# Antibody Fv variants against an Enterococcus cecorum helix-turn-helix transcriptional regulator

Target sequence: MNGYQKLKELRESKGLSIEEMAKLLGRTPKTYKRIEDGITLITGYNFLKRIKENFPDFDMNELYKS

Starting Fv, with the heavy chain (HC) and light chain (LC) each numbered sequentially: VH: QVQLKESGPGILQPSQTLSLTCSFSGFSLSYGFGGVSWIRQPSGKGLEWLAHIEWDDEKSYNPSLKSRLKISKDTSNNQVFLKITSVDTADTATYYCVQGFGKYWGQGTSVTVSS VL: DIVLTQSPGSLAVSLGQRATISCRASESLLLFDLLFLHWYQQKPGQPPKLLIYRGSIRASGIPDRFSGSGSRTDFTLTINPVEADDVATYYCQQDLQNGRTFGAGTKLEIK

Predicted structure:
Amino acid sequence: MNGYQKLKELRESKGLSIEEMAKLLGRTPKTYKRIEDGITLITGYNFLKRIKENFPDFDMNELYKS
Amino acid sequence: QVQLKESGPGILQPSQTLSLTCSFSGFSLSYGFGGVSWIRQPSGKGLEWLAHIEWDDEKSYNPSLKSRLKISKDTSNNQVFLKITSVDTADTATYYCVQGFGKYWGQGTSVTVSS
Amino acid sequence: DIVLTQSPGSLAVSLGQRATISCRASESLLLFDLLFLHWYQQKPGQPPKLLIYRGSIRASGIPDRFSGSGSRTDFTLTINPVEADDVATYYCQQDLQNGRTFGAGTKLEIK
């Protein structure tokens, strides 16, 4: 399981729609939906910052564990 | 499969502008999948980061070289560009483009600034 | 700017023994509960290869004898046991905001 799949699990665990999550992370719903299908490592500083800010209790290391 | 390939002039003269192109496949800068960096290495020396560009066009530059560096992208053609103005023999190096924090590297392109 | 100081500059290790390479950062590389420190191996005539990212996570295809550890400012790459194929230069690199700097490198040789 990659970090984008972990991000999807986080969204689902909070009961958030694609649209709601996209708004929190500063993306359009269309772009965010494609992000959850990603296969590369999550590297963007600003994207990581938005995740941490919106989900302060989430263990960010889960994005990199397989 | 992620691949990157650098292209450049090979040889140029002092005071000219070095123009480099990174052509890549297997990812896109349209969707926030990280960014591309330029890194150089003079023969027998260490790695020196030059510039980085993110999918949202956020740019960063090595502060000691910032006045000479311009990074840009063409998202639709999967290319990133670097220009280095006013080159000197100290700019002789192998130049790499790199995806993300360095999971994928190009093979590098050799650039010689000959006097 | 964040400065990374690698030590030693070079080392020679017998086959089968442990190699330990240090990287010290001038500022904490811990942010968002993540380590912004990565390790690369570079063999002569080749581009660098990612070994370890986020301080301790092995990249795909990297054998278990490579491990990374550390926190905040003090990081270690360990190679145990050292094999002949490990002759290379090793770099640490940080990618915290506003910088992507490398250490000077550590050259590993077999003695």

Every structure and every change in binding described here is a computational estimate, not a measurement.

## Side chains in CDR-L1, CDR-L2 and CDR-H3

The variant with F to Y at LC position 32 is predicted to bind less tightly than the starting design, which serves as the reference. In CDR-L1, LC F32 lies against target Y45, L48, K49 and K52. Tyrosine adds a hydrogen bond to target Y45 but loses L48, while LC L31 leaves target Y45 and HC F33 leaves target Y4. The new bond apparently does not pay for the lost hydrophobic packing.

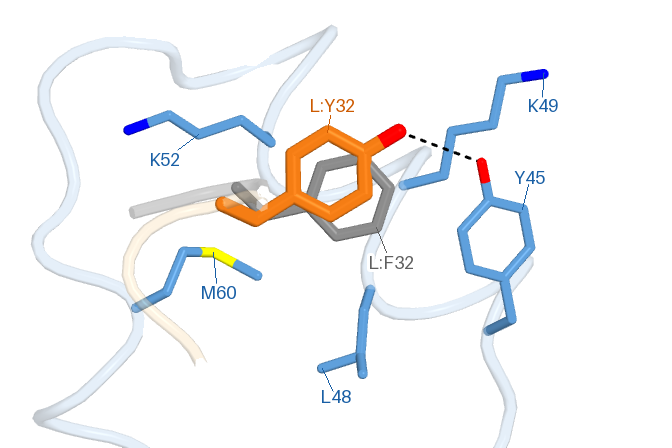
F to Y at LC position 32 near target Y45, L48, K49 and K52, with the old side chain gray, the new one orange and target residues blue. Throughout, dashed lines are the polar contacts of just the one model drawn; the text follows the consensus of the predictions, so the two can differ.

Swapping R to Y at LC position 54, in CDR-L2, destabilizes the modelled complex. Arginine both rests on target Y64 and hydrogen bonds to it. Tyrosine keeps the packing and reaches target L48, but the bond disappears and the pose shifts. LC D33 now meets target M60 and approaches the like-charged D59, and HC F33 loses target Y4. The ring may not fit without displacing the binder.

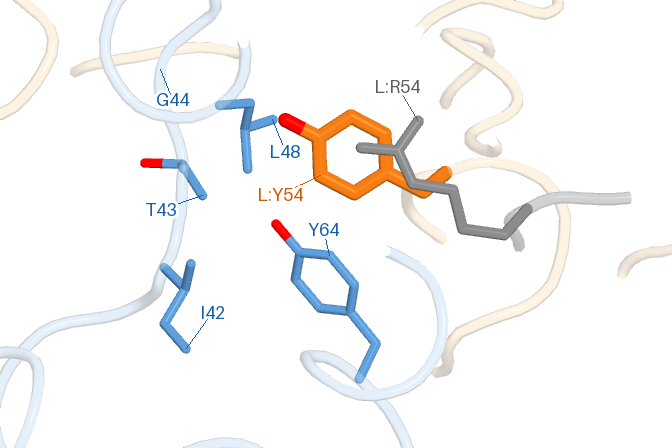
R to Y at LC position 54, with target L48 and Y64.

The variant with V in place of F at HC position 101 loses predicted affinity. This CDR-H3 phenylalanine spans L41 and T43 in a target loop, whereas valine reaches only T43. HC F33 picks up target I42, but the smaller side chain probably leaves too much of L41 uncovered.

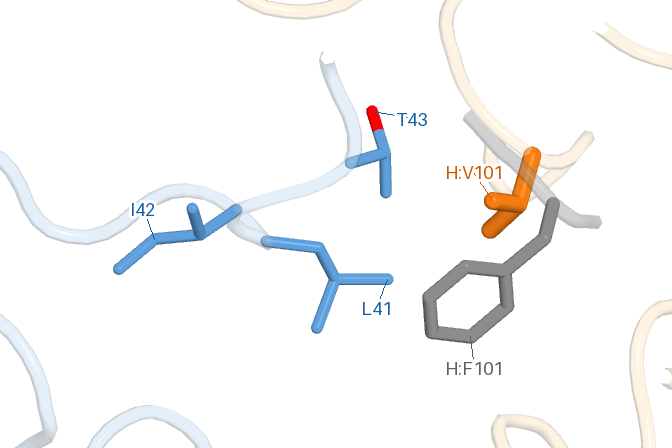
F to V at HC position 101, with target L41, I42 and T43.

## The light chain facing the target helices

With F to R at LC position 36, computed binding falls sharply. The CDR-L1 phenylalanine only grazes target Y45 and L48, yet the arginine variant has no reliable pose. A charge may be poorly tolerated beside this hydrophobic patch, or the ring may support the shape of its own loop.

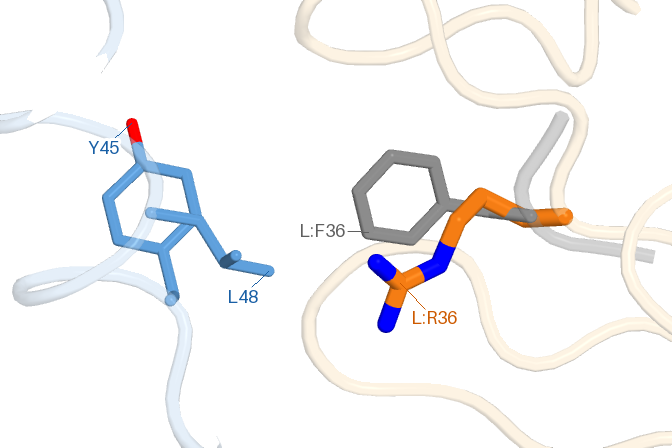
F to R at LC position 36, with target Y45 and L48.

For D to Y at LC position 33, predicted binding is far weaker than that of the reference. The CDR-L1 aspartate forms a salt bridge with target K52 and a backbone hydrogen bond to target N61. The tyrosine variant cannot be placed with confidence. Removing the charge that pairs with the lysine, while adding a bulky ring, is a plausible cause.

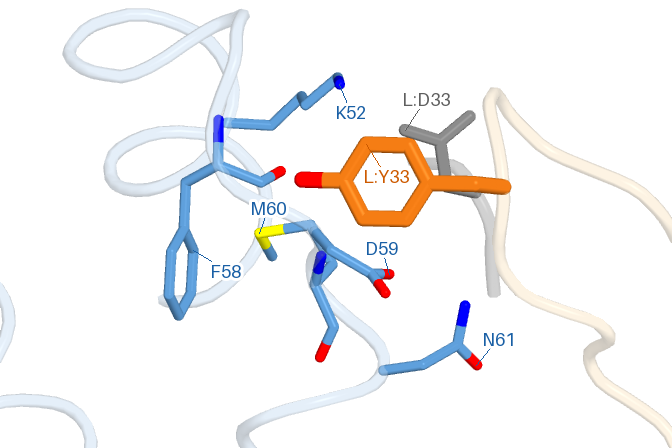
D to Y at LC position 33, laid onto the earlier design's pose, with target K52, D59 and N61.

In the model, Q to V at LC position 97 greatly lowers affinity. This CDR-L3 glutamine lies against target Y45, and with valine no dependable binding arrangement emerges. A short, branched side chain may fit poorly here, though one contact hardly explains so large an effect.

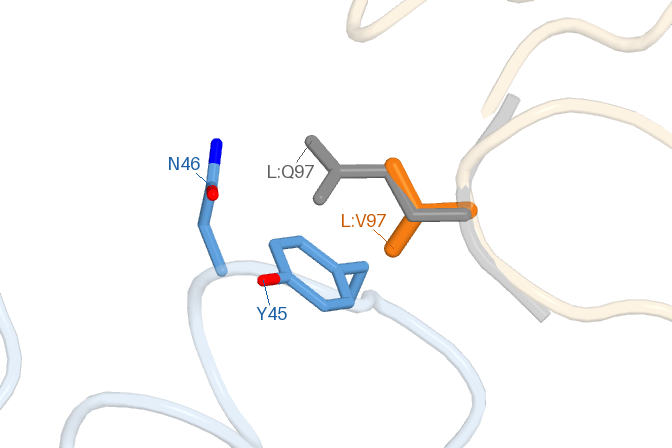
Q to V at LC position 97, with target Y45 and N46.

The variant with R to H at LC position 54 is expected to bind less tightly than the reference. Histidine keeps both the hydrogen bond and the packing with target Y64. Farther away, HC G32 gains a backbone hydrogen bond to target R27, but HC Y31, F33 and W55 lose their packing on target R34, Y4 and R27, respectively. As with tyrosine, a ring in place of the long, flexible arginine seems to disturb how the rest of the Fv sits.

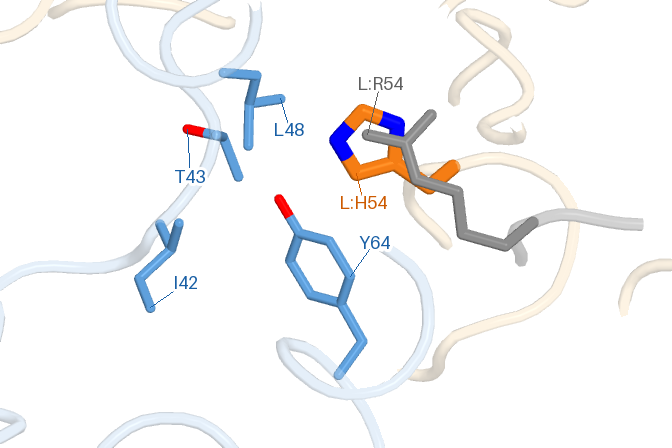
R to H at LC position 54, with target L48 and Y64.

## Around target Y45

Swapping L to V at LC position 96 stabilizes the modelled complex. The CDR-L3 leucine has no persistent target contact. Valine packs against target Y45, and nearby LC N98 gains a hydrogen bond to that residue's backbone. The more compact side chain may let the loop settle closer. This variant becomes the reference.

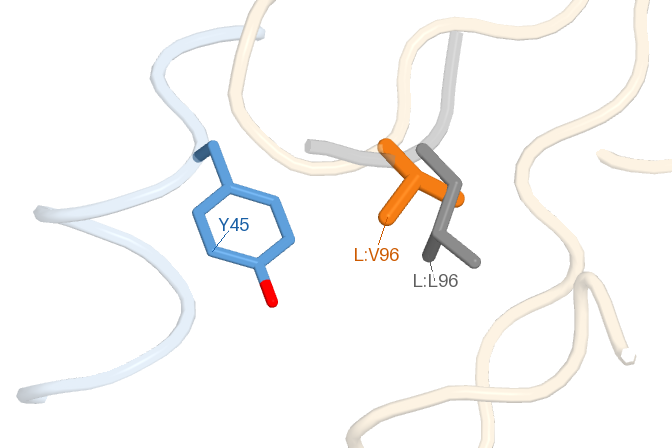
L to V at LC position 96, with target Y45.

The variant with Q to G at LC position 97 gives up predicted affinity. Without a side chain, the position only brushes target Y45, and a new contact between HC F101 and target Y64 does not compensate. Lost packing and a looser loop could both contribute, but the valine result shows that simply having a side chain is not enough.

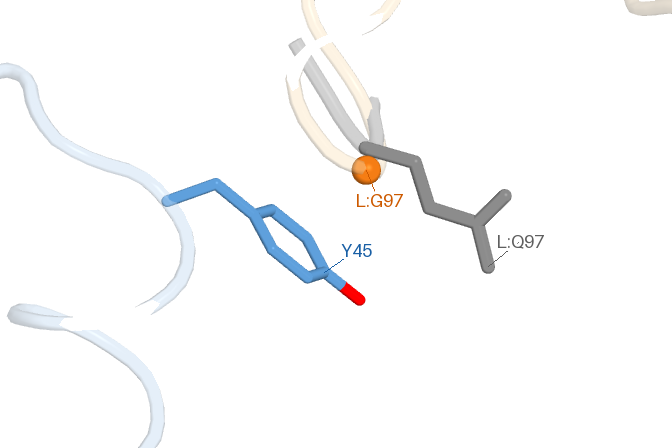
Q to G at LC position 97, with target Y45.

If N is swapped to M at LC position 98, binding is expected to drop steeply. Methionine cannot reproduce the amide's hydrogen bond to the backbone of target Y45 and finds no lasting contact of its own. LC V96 also leaves Y45 on the target, suggesting that the bond holds this stretch of CDR-L3 in place.

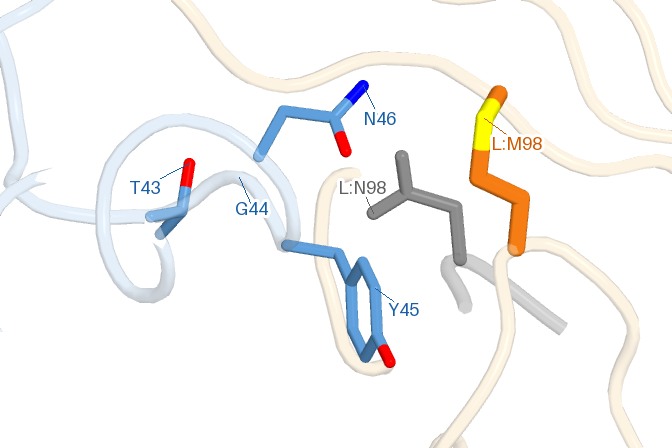
N to M at LC position 98, with target G44, Y45 and N46.

For F to W at LC position 36, computed binding is weaker than that of the reference. Phenylalanine by now packs against target Y45 and L48, and tryptophan does the same. However, LC V96 and N98 both lose target Y45, and HC W55 loses target T31, while HC F33 gains target R34. The larger ring probably crowds CDR-L3. Together with the arginine result, this points to a site sensitive to both size and polarity.

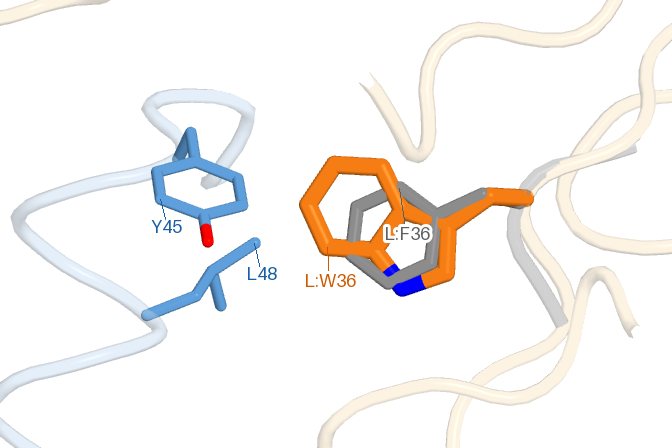
F to W at LC position 36, with target Y45 and L48.

## The target's T40 to T43 loop and the patch around Y64

According to the model, G to H at HC position 34 lowers affinity. The CDR-H1 glycine barely reaches target T43. Histidine packs on target T40, and HC F33 gains target I35, but LC V96 and N98 both let go of target Y45. Added bulk on the heavy-chain side seems to come at the expense of the CDR-L3 contacts.

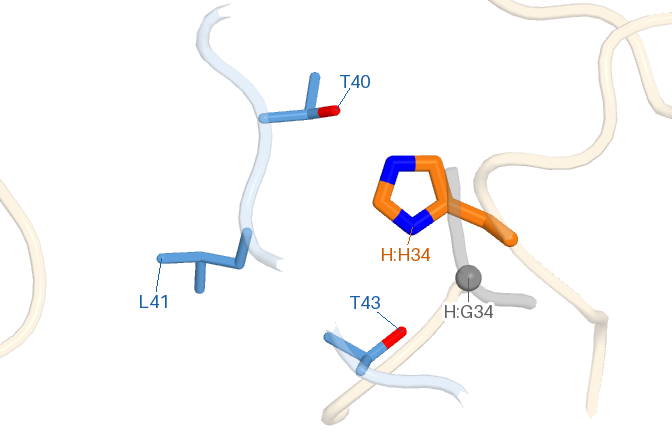
G to H at HC position 34, with target T40, L41 and T43.

The variant with L to Q at LC position 34 is predicted to bind far less tightly than the reference. This CDR-L1 leucine nestles among target L48, M60, N61 and Y64, a largely hydrophobic group. The glutamine variant yields no trustworthy pose, plausibly because a polar amide is costly to bury there.

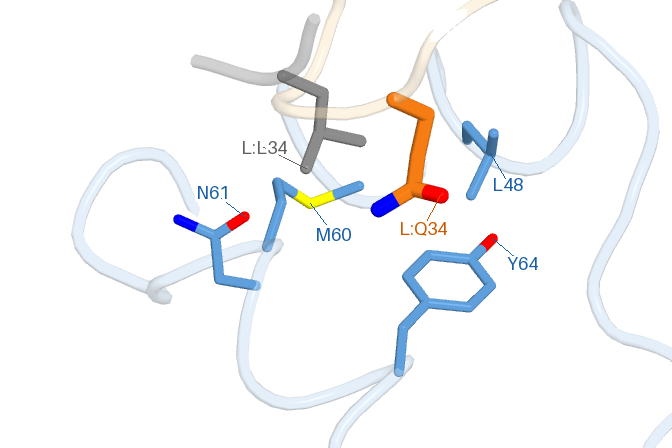
L to Q at LC position 34, with target L48, M60, N61 and Y64.

Swapping K to Q at HC position 103 makes the modelled complex more stable. The CDR-H3 lysine has no consistent contact, whereas glutamine packs against target L41. HC F33 also gains target I35, although LC D33 comes close to the like-charged target D59. A neutral side chain is probably easier to place beside leucine than a charged one. This variant is the new reference and also retains LC V96.

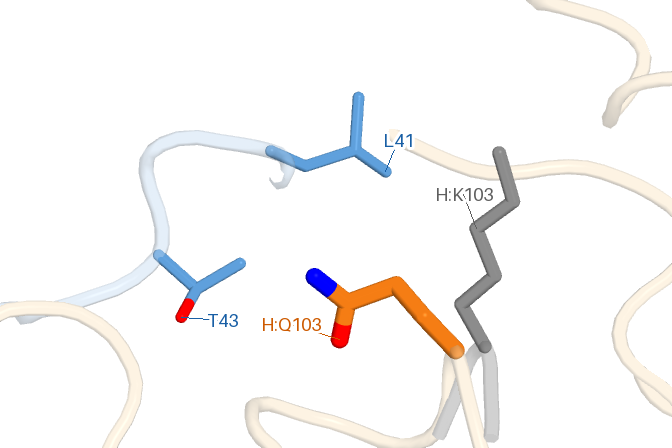
K to Q at HC position 103, with target L41 and T43.

## The light chain along target Y45 and Y64

The variant with Q to S at LC position 97 loses computed affinity. Serine still packs against target Y45, and LC D33 moves away from target D59, which should if anything help. The contacts do not explain the decline.

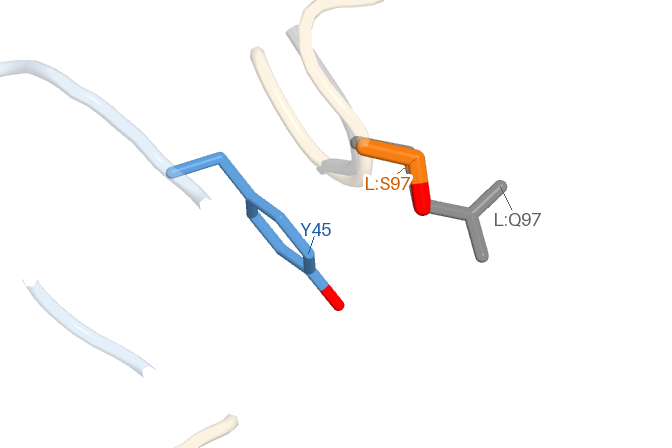
Q to S at LC position 97, with target Y45.

With Y to W at LC position 53, predicted binding goes down sharply. This framework tyrosine bridges target L41 and Y64, and tryptophan touches both as well. HC F101, however, loses target L41, and HC F33 trades target I35 for T40. LC D33 also moves away from target D59. The wider ring may push CDR-H3 off the leucine they share.

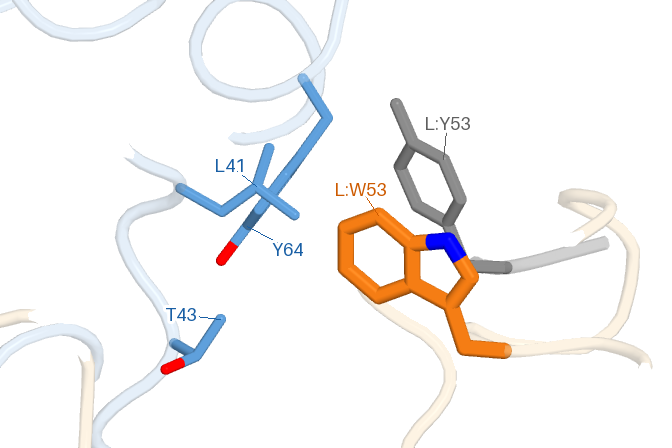
Y to W at LC position 53, with target L41, T43 and Y64.

For L to V at LC position 34, modelled binding is much weaker than that of the reference. Valine keeps target M60 and Y64 but falls short of L48 and N61. HC F33 and F101 also lose target I35 and L41, respectively, while HC Y31 gains target K30. Taken with the glutamine result, this suggests that the site needs both leucine's reach and its nonpolar character.

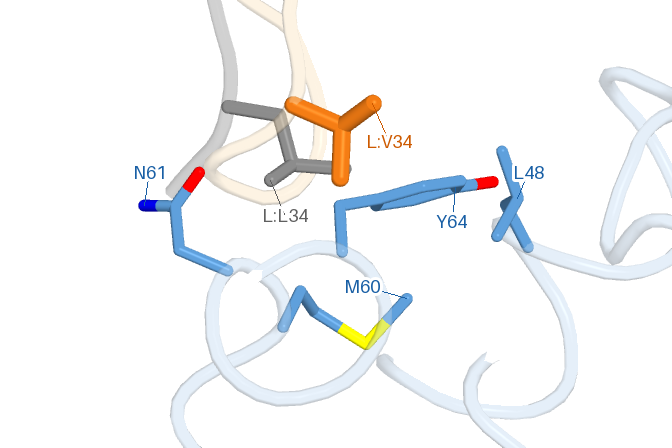
L to V at LC position 34, with target L48, M60, N61 and Y64.

The model suggests that Q to Y at LC position 97 reduces affinity. Tyrosine packs on target Y45 as glutamine does, and the only contact lost is that of HC F33 with target I35. Smaller, branched and aromatic replacements all fall short here, so glutamine's particular shape may matter, though the contacts do not show why.

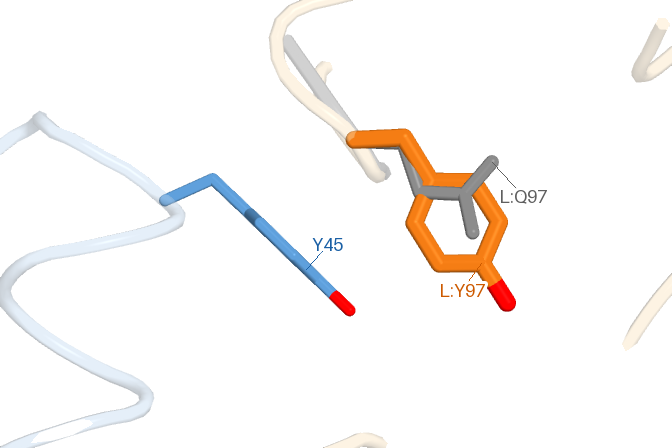
Q to Y at LC position 97, with target Y45.

## The whole interface

The best design carries L to V at LC position 96 and K to Q at HC position 103. It is predicted to bind far better than the starting Fv, with a confidently modelled interface.

Final sequence: VH: QVQLKESGPGILQPSQTLSLTCSFSGFSLSYGFGGVSWIRQPSGKGLEWLAHIEWDDEKSYNPSLKSRLKISKDTSNNQVFLKITSVDTADTATYYCVQGFGQYWGQGTSVTVSS VL: DIVLTQSPGSLAVSLGQRATISCRASESLLLFDLLFLHWYQQKPGQPPKLLIYRGSIRASGIPDRFSGSGSRTDFTLTINPVEADDVATYYCQQDVQNGRTFGAGTKLEIK

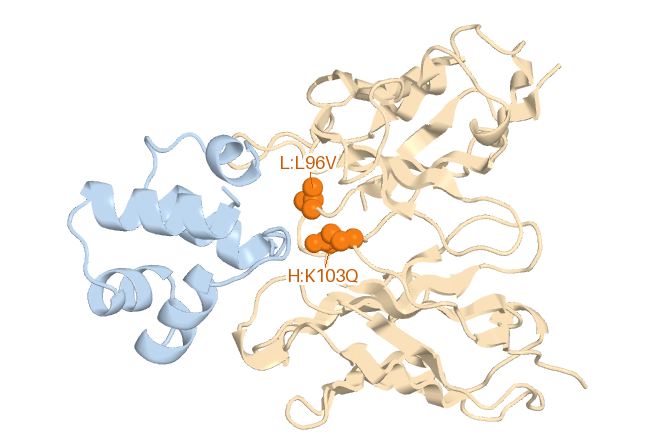
The whole final complex, with the target pale blue, the binder pale orange and the side chains that differ from the start as orange spheres.

## What the target wants from a binder

The predictions favor a close light-chain fit over target Y45, L48 and Y64. Target Y45 is best served by compact valine at LC 96, glutamine at LC 97 and asparagine at LC 98, which bonds to its backbone. Phenylalanines at LC 32 and 36 cover target Y45 and L48, and leucine at LC 34 fills the space among target L48, M60 and Y64. The favored polar partners are aspartate at LC 33 for target K52 and arginine at LC 54 for target Y64.

At target L41, the predictions favor uncharged neighbors: phenylalanine at HC 101, glutamine at HC 103 and tyrosine at LC 53. Both gains come from positions that had no steady contact, while every swap of a residue already touching the target lowers predicted binding.

The changes to avoid are polar or charged groups on the hydrophobic patch, shorter side chains at LC 34 or HC 101, extra bulk at LC 36, LC 53 or HC 34, and removal of the LC D33 salt bridge or the LC N98 hydrogen bond. A swap that keeps or adds a local contact can still be disfavored, often alongside lost contacts on the other chain or a neighboring loop.